Substitutions in an antibody Fv against a UPF0033 domain-containing protein

The target, from a UPF0033 domain-containing protein: MEDYEITETLDVTGQNCPMPVVKTKQAVDELDAGAVLEVLATDPGSVSDLGGWAETTDGVELLDQDADEADGRYTHYVRKTE

The starting antibody Fv: VH: QVQLVQSGAEVKKPGSSVKVSCKASGGSIRRFSISWVRQAPGQGLEWMGWIGRSGGVTNYAQKFQGRVIITADESSNTAYMELNSLKSEDTAVYYCAKVKVIRDVESDSYRLDGLKIWGQGTMVTVSS VL: DIVLTQTPLSLPVSLGDQASISCRSSQSLLDSNGENFLHWYLQKPGQSPKLLIYKVSNRASGVPDRFSGSGSGTDFTLKISRVEAEDLGVYFCSQDGHSGSSTFGAGTKLELK

The two are predicted to dock like this:
């Protein structure tokens, strides 16, 4: 798949909208440019929320999303670009 | 292919300090965390602490709290472990290792995802 | 504090034997996601430790499939299906999922009979 190294993991499992997005933004702001944050969530709404947030936010890039709907597990990969 | 190369062996007197360096190549220390582990001769492994990437967070083992300082210098791509007030029981090989830190929002705590790449070790001998 | 107890402390084998090493935790390592942050390392004489298995059953890169891990909660096992000479050394289990701290077992020395 894409060849990137995960800098840190943020576990927002058990958190519901809007907390996954809020916590992801906070964590990304604390990282250096080029860092990749892996975000672990259980709220299915995190898929559209993080997707929309990344699309409309300068300085971040959504690299991938992995949805396991059967287990209610969602993984998001976000790069800080600036 | 991150590699970690540590500073050379040191002989120290009781009461002094040592600062061991851990230089990264093949990757930037801005993008991973460093954990420090030591091993006394003929003994097992003992965790000392780690430094994360988010906000420069450090976490130290209680045994070393107040004596250990773990830092990272991003411009030289080098992490450091300083151990103060040395005693003879601090004689050990000191290792740095690359680790991924997992921040758990619900519990406001951290987990580590295994020590994947290790430095070669630095022998520190404390004797009079 | 979490204590990891490894058994046996010394495991003499012949090459080609199956080997099994136990790691028991004083507290459950099962987190809210159903994961256990329990890892296995091999330290060969004169070398740095090397990660073999992370989070119970996942083999690290380059680790042969003769190594396998299992367990949950408090009881964990590392198995080697056919011991080779390169497998000799000291095996450590560790936990990394409690309060951001790490704990290591005392080690199990895998050695020739």

The site centres on target residues Glu5 to Asp11, where the antibody's CDR-H3 loop pairs backbone to backbone with a strand. Nearby target residues include Glu30, Asp32, Glu38 and Arg73. Antibody residues carry H: or L: for the heavy or light chain, target residues have no prefix, and numbering is sequential along each chain.

All structures and outcomes here are computed predictions, not measurements. Each variant is made from the incumbent, the best design so far.

Is the H:Asp104Gly + L:Asn33Ala variant predicted to bind more tightly than the starting design? No, far more weakly. H:Asp104 lies against the like-charged Asp11, while L:Asn33 hydrogen-bonds to Asp11 and Arg73. The variant has no reliable pose, but lost hydrogen bonds and a floppier loop may outweigh any relief from repulsion.

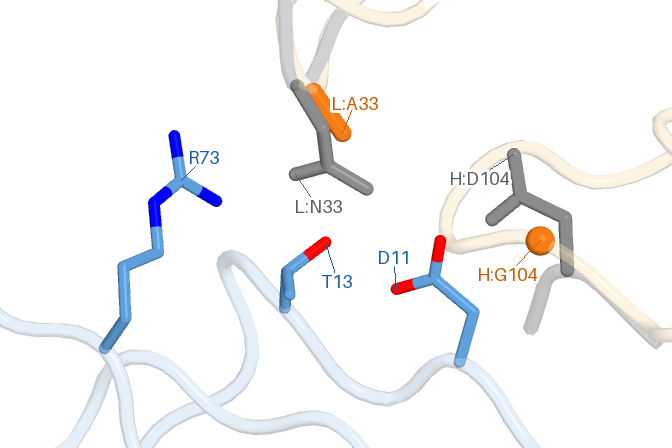
L:Asn33Ala + H:Asp104Gly on the incumbent's pose, with old side chains gray, new ones orange, and target Asp11, Thr13 and Arg73 blue. In every panel, a dashed line is a polar contact in that particular model; the text counts only contacts that most of the models share.

Is predicted binding impaired by H:Lys98Glu + H:Val105Phe? Yes, severely. In CDR-H3, H:Lys98 forms a salt bridge with Glu5, and H:Val105 nestles among Leu10, Asp11, Val12, Gln15 and Lys23. Charge reversal, crowding by the ring, or both could explain why no convincing complex forms.

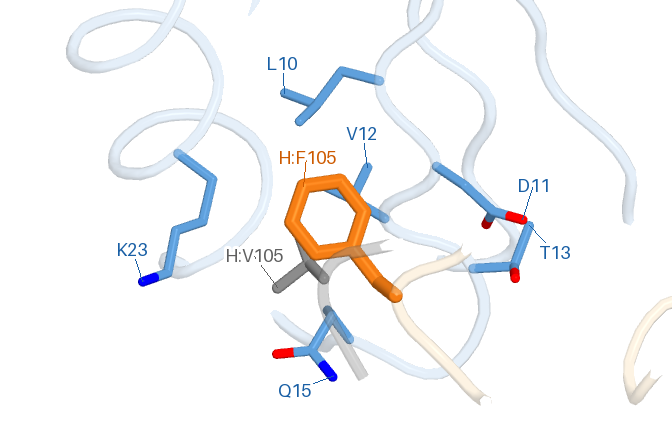
H:Val105Phe on the incumbent's pose, with Leu10, Val12, Gln15 and Lys23.

True or false: with H:Arg103Pro + H:Asp104Glu, the antibody is expected to bind less well than the incumbent. True, far less well. The backbone of H:Arg103 hydrogen-bonds to Thr9 and Asp11. The new pose is uncertain, but proline lacks the amide hydrogen for such pairing, and glutamate keeps a negative charge at H:104.

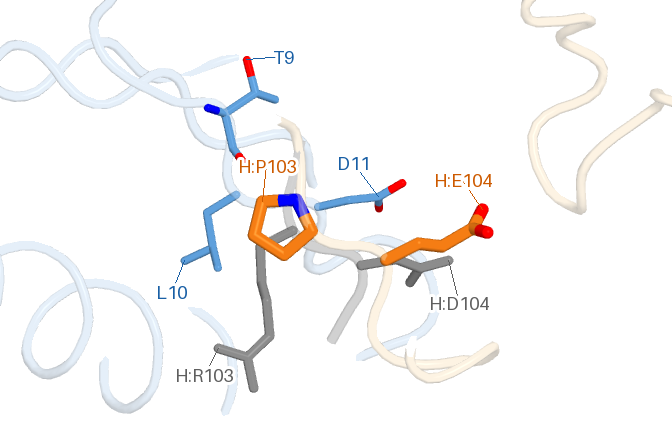
H:Arg103Pro + H:Asp104Glu on the incumbent's pose, beside Thr9, Leu10 and Asp11.

Does H:Asp104Arg + H:Glu106Asn tighten modelled binding? No, it weakens it greatly. Arginine might seem a natural partner for Asp11, and H:Glu106 only grazes the target, yet the variant cannot be placed reliably. The contacts do not explain this result.

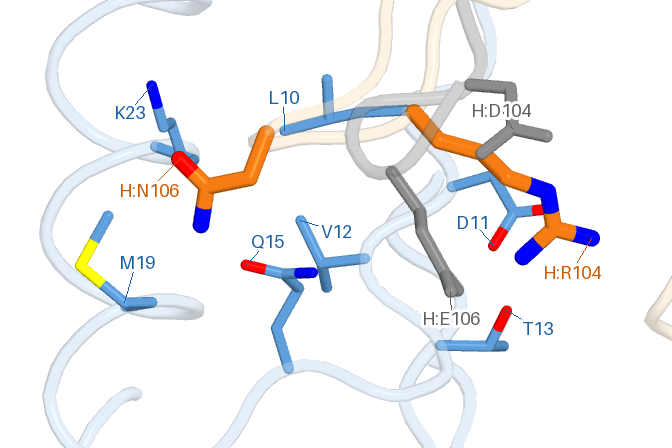
H:Asp104Arg + H:Glu106Asn on the incumbent's pose, near Asp11, Thr13 and Gln15.

Does computed binding suffer with H:Phe32Thr + H:Ile102Leu? Yes, badly. H:Phe32 in CDR-H1 merely brushes Thr7, and H:Ile102 rests on Thr9. No clear pose emerges; perhaps the ring supports the loops, or isoleucine's branching favors an extended backbone.

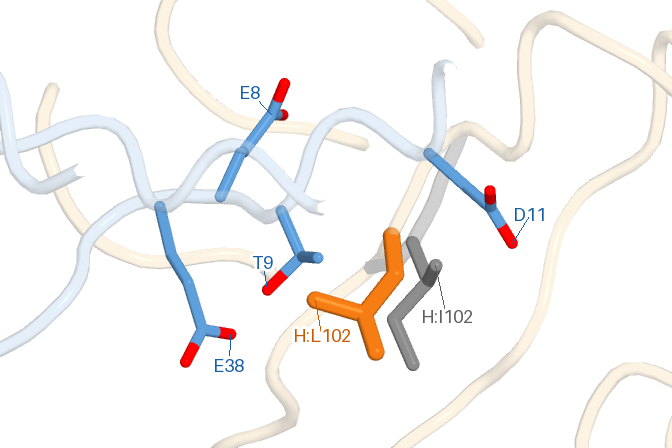
H:Ile102Leu on the incumbent's pose, with Glu8, Thr9, Asp11 and Glu38.

True or false: H:Arg31Asn + H:Lys100Asn + H:Val101Ile lowers predicted affinity. True, it does. H:Arg31 hydrogen-bonds to Thr7, Ala33 and Gly34, whereas asparagine only leans on Thr7. H:Asn100 keeps a bond to Thr9 but loses lysine's Ile6 packing and Glu38 salt bridge, and H:Ile101 loses the backbone pairing with Thr9. H:Arg53 gains salt bridges to Glu8 and Glu30, apparently too little compensation.

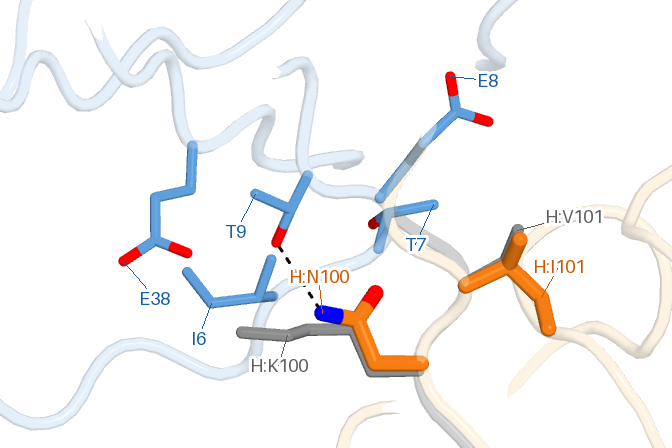
H:Lys100Asn + H:Val101Ile, with Ile6, Glu8, Thr9 and Glu38.

Is H:Lys100Asn + H:Arg111Pro + L:Ser32Gly expected to bind more tightly than the incumbent? No, much less tightly. L:Ser32 has no steady target contact, but H:Lys100 and H:Arg111 form salt bridges with Glu38 and Asp11, respectively. Removing both charges opposite an acidic surface plausibly leaves the pose unsettled.

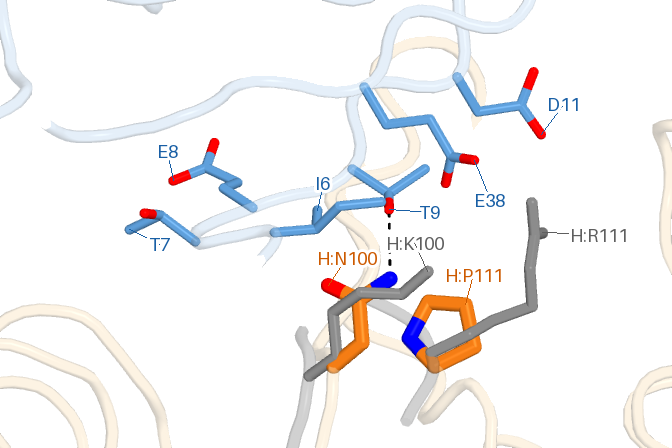
H:Lys100Asn + H:Arg111Pro, with Ile6, Thr9, Asp11 and Glu38.

Is modelled binding impaired by H:Arg31Lys + H:Ser54Asn + L:Asn33Ser? Yes, greatly. All three original residues make hydrogen bonds, with H:Ser54 in CDR-H2 reaching Glu8 and Glu30. The variant finds no dependable pose, possibly because even similar side chains put their polar groups in different places.

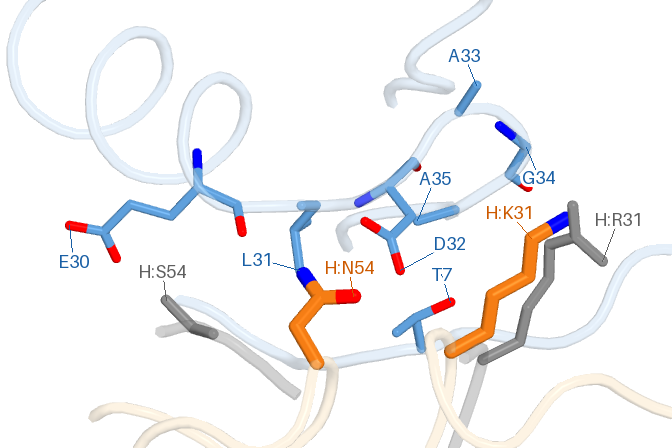
H:Arg31Lys + H:Ser54Asn on the incumbent's pose, near Thr7, Glu30, Ala33 and Gly34.

True or false: with H:Arg103Met + H:Val105Trp + L:Asn33Gln, predicted binding falls below the incumbent's. True, far below. Methionine can in principle keep the backbone bonds, but tryptophan may overfill valine's niche and glutamine may overshoot Asp11 and Arg73. Without a trustworthy pose, the cause stays open.

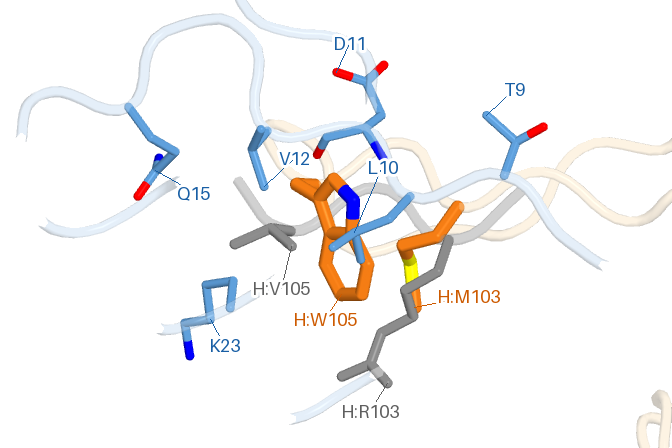
H:Val105Trp + H:Arg103Met on the incumbent's pose, with Thr9, Leu10, Val12 and Lys23.

Does the H:Ser54Gln + L:Asn33Phe variant bind more tightly in the prediction? Yes, and it becomes the incumbent. H:Gln54 trades serine's bonds for hydrogen bonds to the backbone of Glu30 and Asp32, and lies against Leu31 and Asp32. In CDR-L1, L:Phe33 gives up the Asp11 bond but sets its ring against Thr13, Leu40, Thr42 and Arg73, with a backbone hydrogen bond to Arg73. H:Arg53 also gains salt bridges to Glu8 and Glu30. Broader packing probably helps, though neither substitution is tested alone.

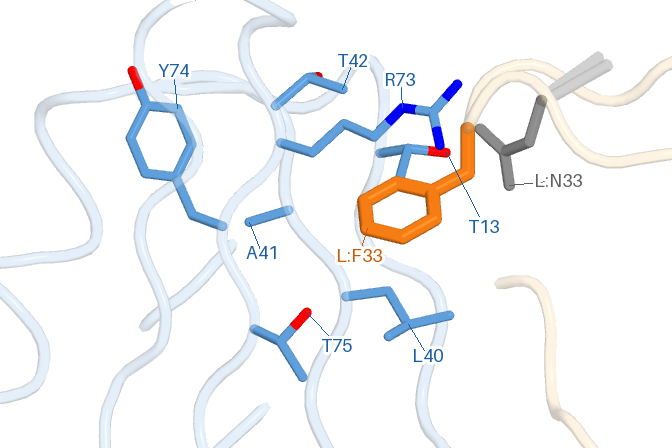
L:Asn33Phe among Thr13, Leu40, Thr42 and Arg73.

Is computed binding harmed by H:Arg31Ser + H:Lys100Ser + H:Ile102Val? Yes, severely. The original residues reach Ala33, Gly34, Ile6, Glu38 and Thr9. Every replacement is smaller and two charges vanish, which may be why the antibody has no definite placement.

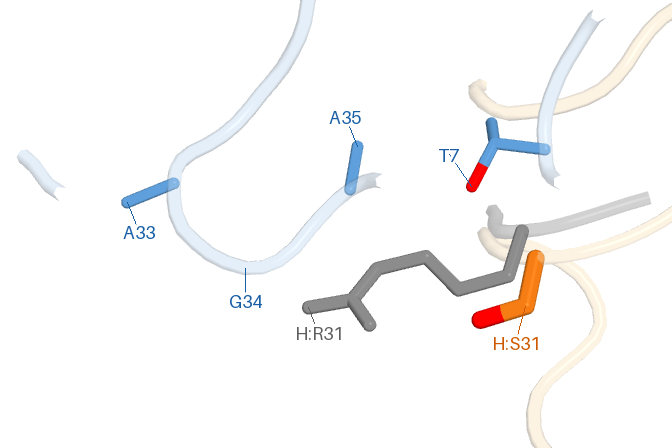
H:Arg31Ser on the incumbent's pose, beside Thr7, Ala33, Gly34 and Ala35.

True or false: with H:Gln54Glu, the antibody is no longer expected to bind as well. True, by a wide margin. Glutamine's amide can donate hydrogen bonds to the backbone of Glu30 and Asp32. Glutamate has nearly the same shape but cannot donate, and it brings negative charge to two acidic residues, likely reasons that no reliable pose remains.

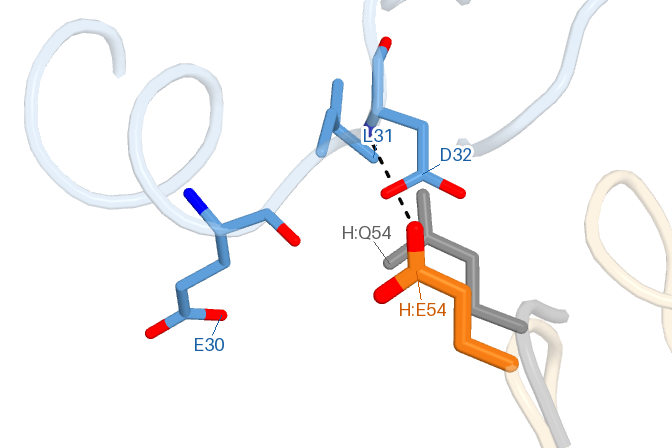
H:Gln54Glu beside Glu30, Leu31 and Asp32.

Does H:Phe32Lys + H:Val105Leu + L:Gly34Thr strengthen predicted binding? No, it is far weaker. H:Phe32 and L:Gly34 only skim Glu5 and Arg73, whereas H:Val105 is closely surrounded. The new pose is doubtful; even leucine may fit poorly, or the other substitutions may distort their loops.

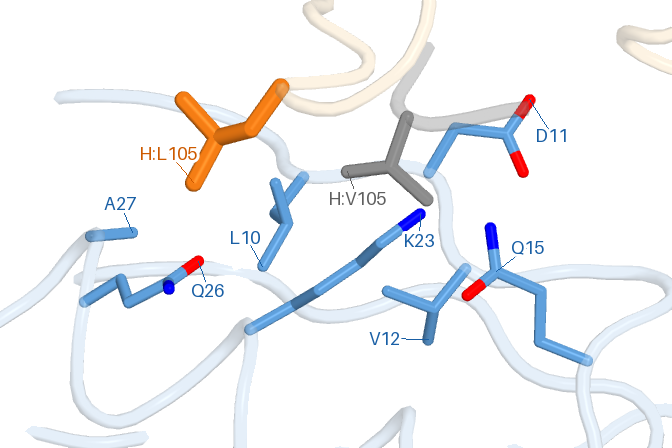
H:Val105Leu among Leu10, Val12, Gln15 and Lys23.

Is modelled binding impaired by H:Arg53His? Not at all; it is enhanced, and the substitution is kept. Arginine touches Thr7 and Leu31 and forms salt bridges with Glu8 and Glu30. Histidine instead sits against Thr7 and Glu8 and hydrogen-bonds to Glu8, while H:Lys100 regains a bond to Thr9. A compact fit seems worth more here than the salt bridges.

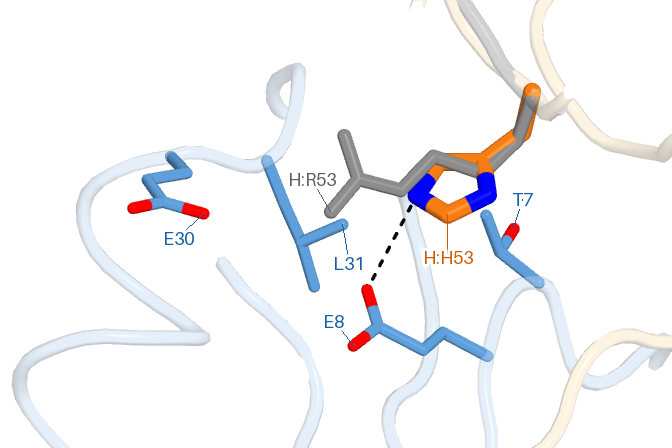
H:Arg53His with Thr7, Glu8, Glu30 and Leu31.

True or false: H:Val101Gln + H:Asp104Asn weakens computed binding. False; it improves, and both substitutions carry forward. H:Gln101 keeps valine's backbone bond to Thr9. H:Asn104 still rests on Asp11 but replaces a like-charge encounter with a hydrogen bond. That is a plausible benefit, although the two effects are not separated.

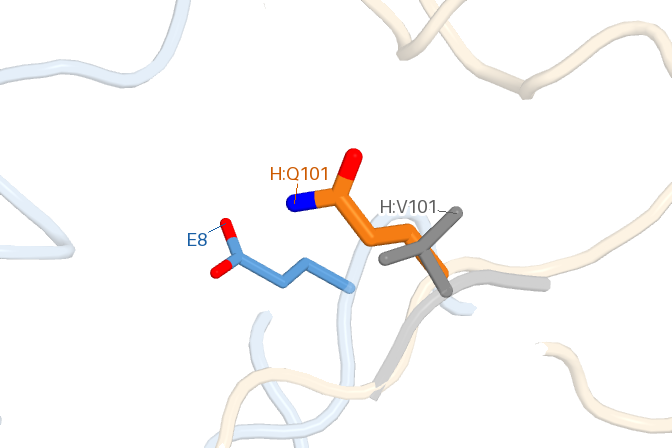
H:Val101Gln beside Glu8.

Is H:Glu106Ser + H:Gly114Ala + L:Ser32Gly predicted to bind more tightly than the incumbent? Yes, and all three are retained. H:Ser106 hydrogen-bonds to Gln15, which glutamate only grazes. L:Gly32 loses serine's bond to Thr13, but neighboring L:Phe33 gains packing against Ala41 and Thr42, perhaps because the loop can settle differently. H:114 has no steady target contact before or after, and the credit cannot be apportioned.

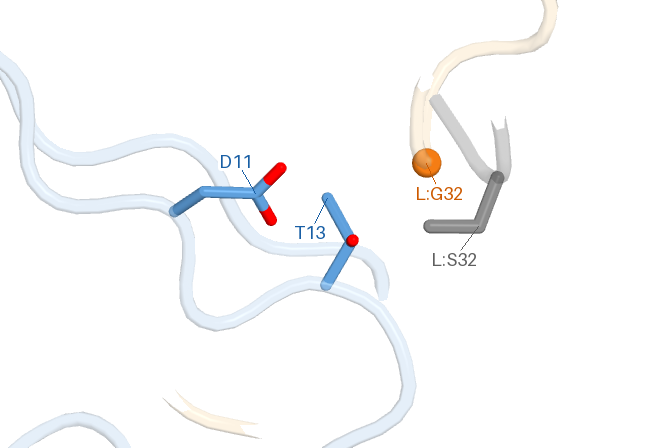
L:Ser32Gly near Asp11 and Thr13.

This last variant is the best overall, and is predicted to bind far better than the start, with a confidently modelled interface. It carries H:Arg53His + H:Ser54Gln + H:Val101Gln + H:Asp104Asn + H:Glu106Ser + H:Gly114Ala + L:Ser32Gly + L:Asn33Phe.

Its sequence: VH: QVQLVQSGAEVKKPGSSVKVSCKASGGSIRRFSISWVRQAPGQGLEWMGWIGHQGGVTNYAQKFQGRVIITADESSNTAYMELNSLKSEDTAVYYCAKVKQIRNVSSDSYRLDALKIWGQGTMVTVSS VL: DIVLTQTPLSLPVSLGDQASISCRSSQSLLDGFGENFLHWYLQKPGQSPKLLIYKVSNRASGVPDRFSGSGSGTDFTLKISRVEAEDLGVYFCSQDGHSGSSTFGAGTKLELK

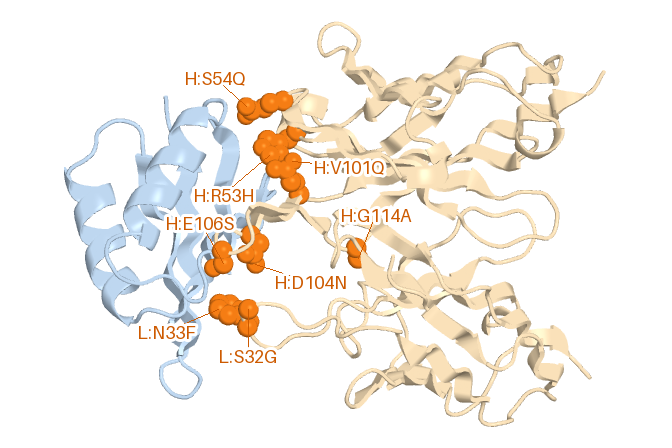
The whole final complex, with the target pale blue, the antibody pale orange, and side chains that differ from the start as orange spheres.

What does this target want from a binder? The predictions favor a CDR-H3 that pairs with Thr9 and Asp11 through the backbone of H:101, H:103 and H:105. They favor compact valine at H:105, neutral hydrogen-bonding side chains at H:104 and H:106, and lysines at H:98 and H:100 facing Glu5 and Glu38. Around this core, they favor arginine at H:31 for the Ala33 and Gly34 backbone, histidine at H:53 against Glu8, glutamine at H:54 for the Glu30 and Asp32 backbone, and an aromatic ring at L:33 near Leu40 and Arg73.

The clearest thing to avoid is an acidic side chain at H:54. Larger residues at H:105, proline in the paired strand, and replacement of H:Arg31 or H:Lys100 also look unfavorable, though each is seen only alongside other substitutions.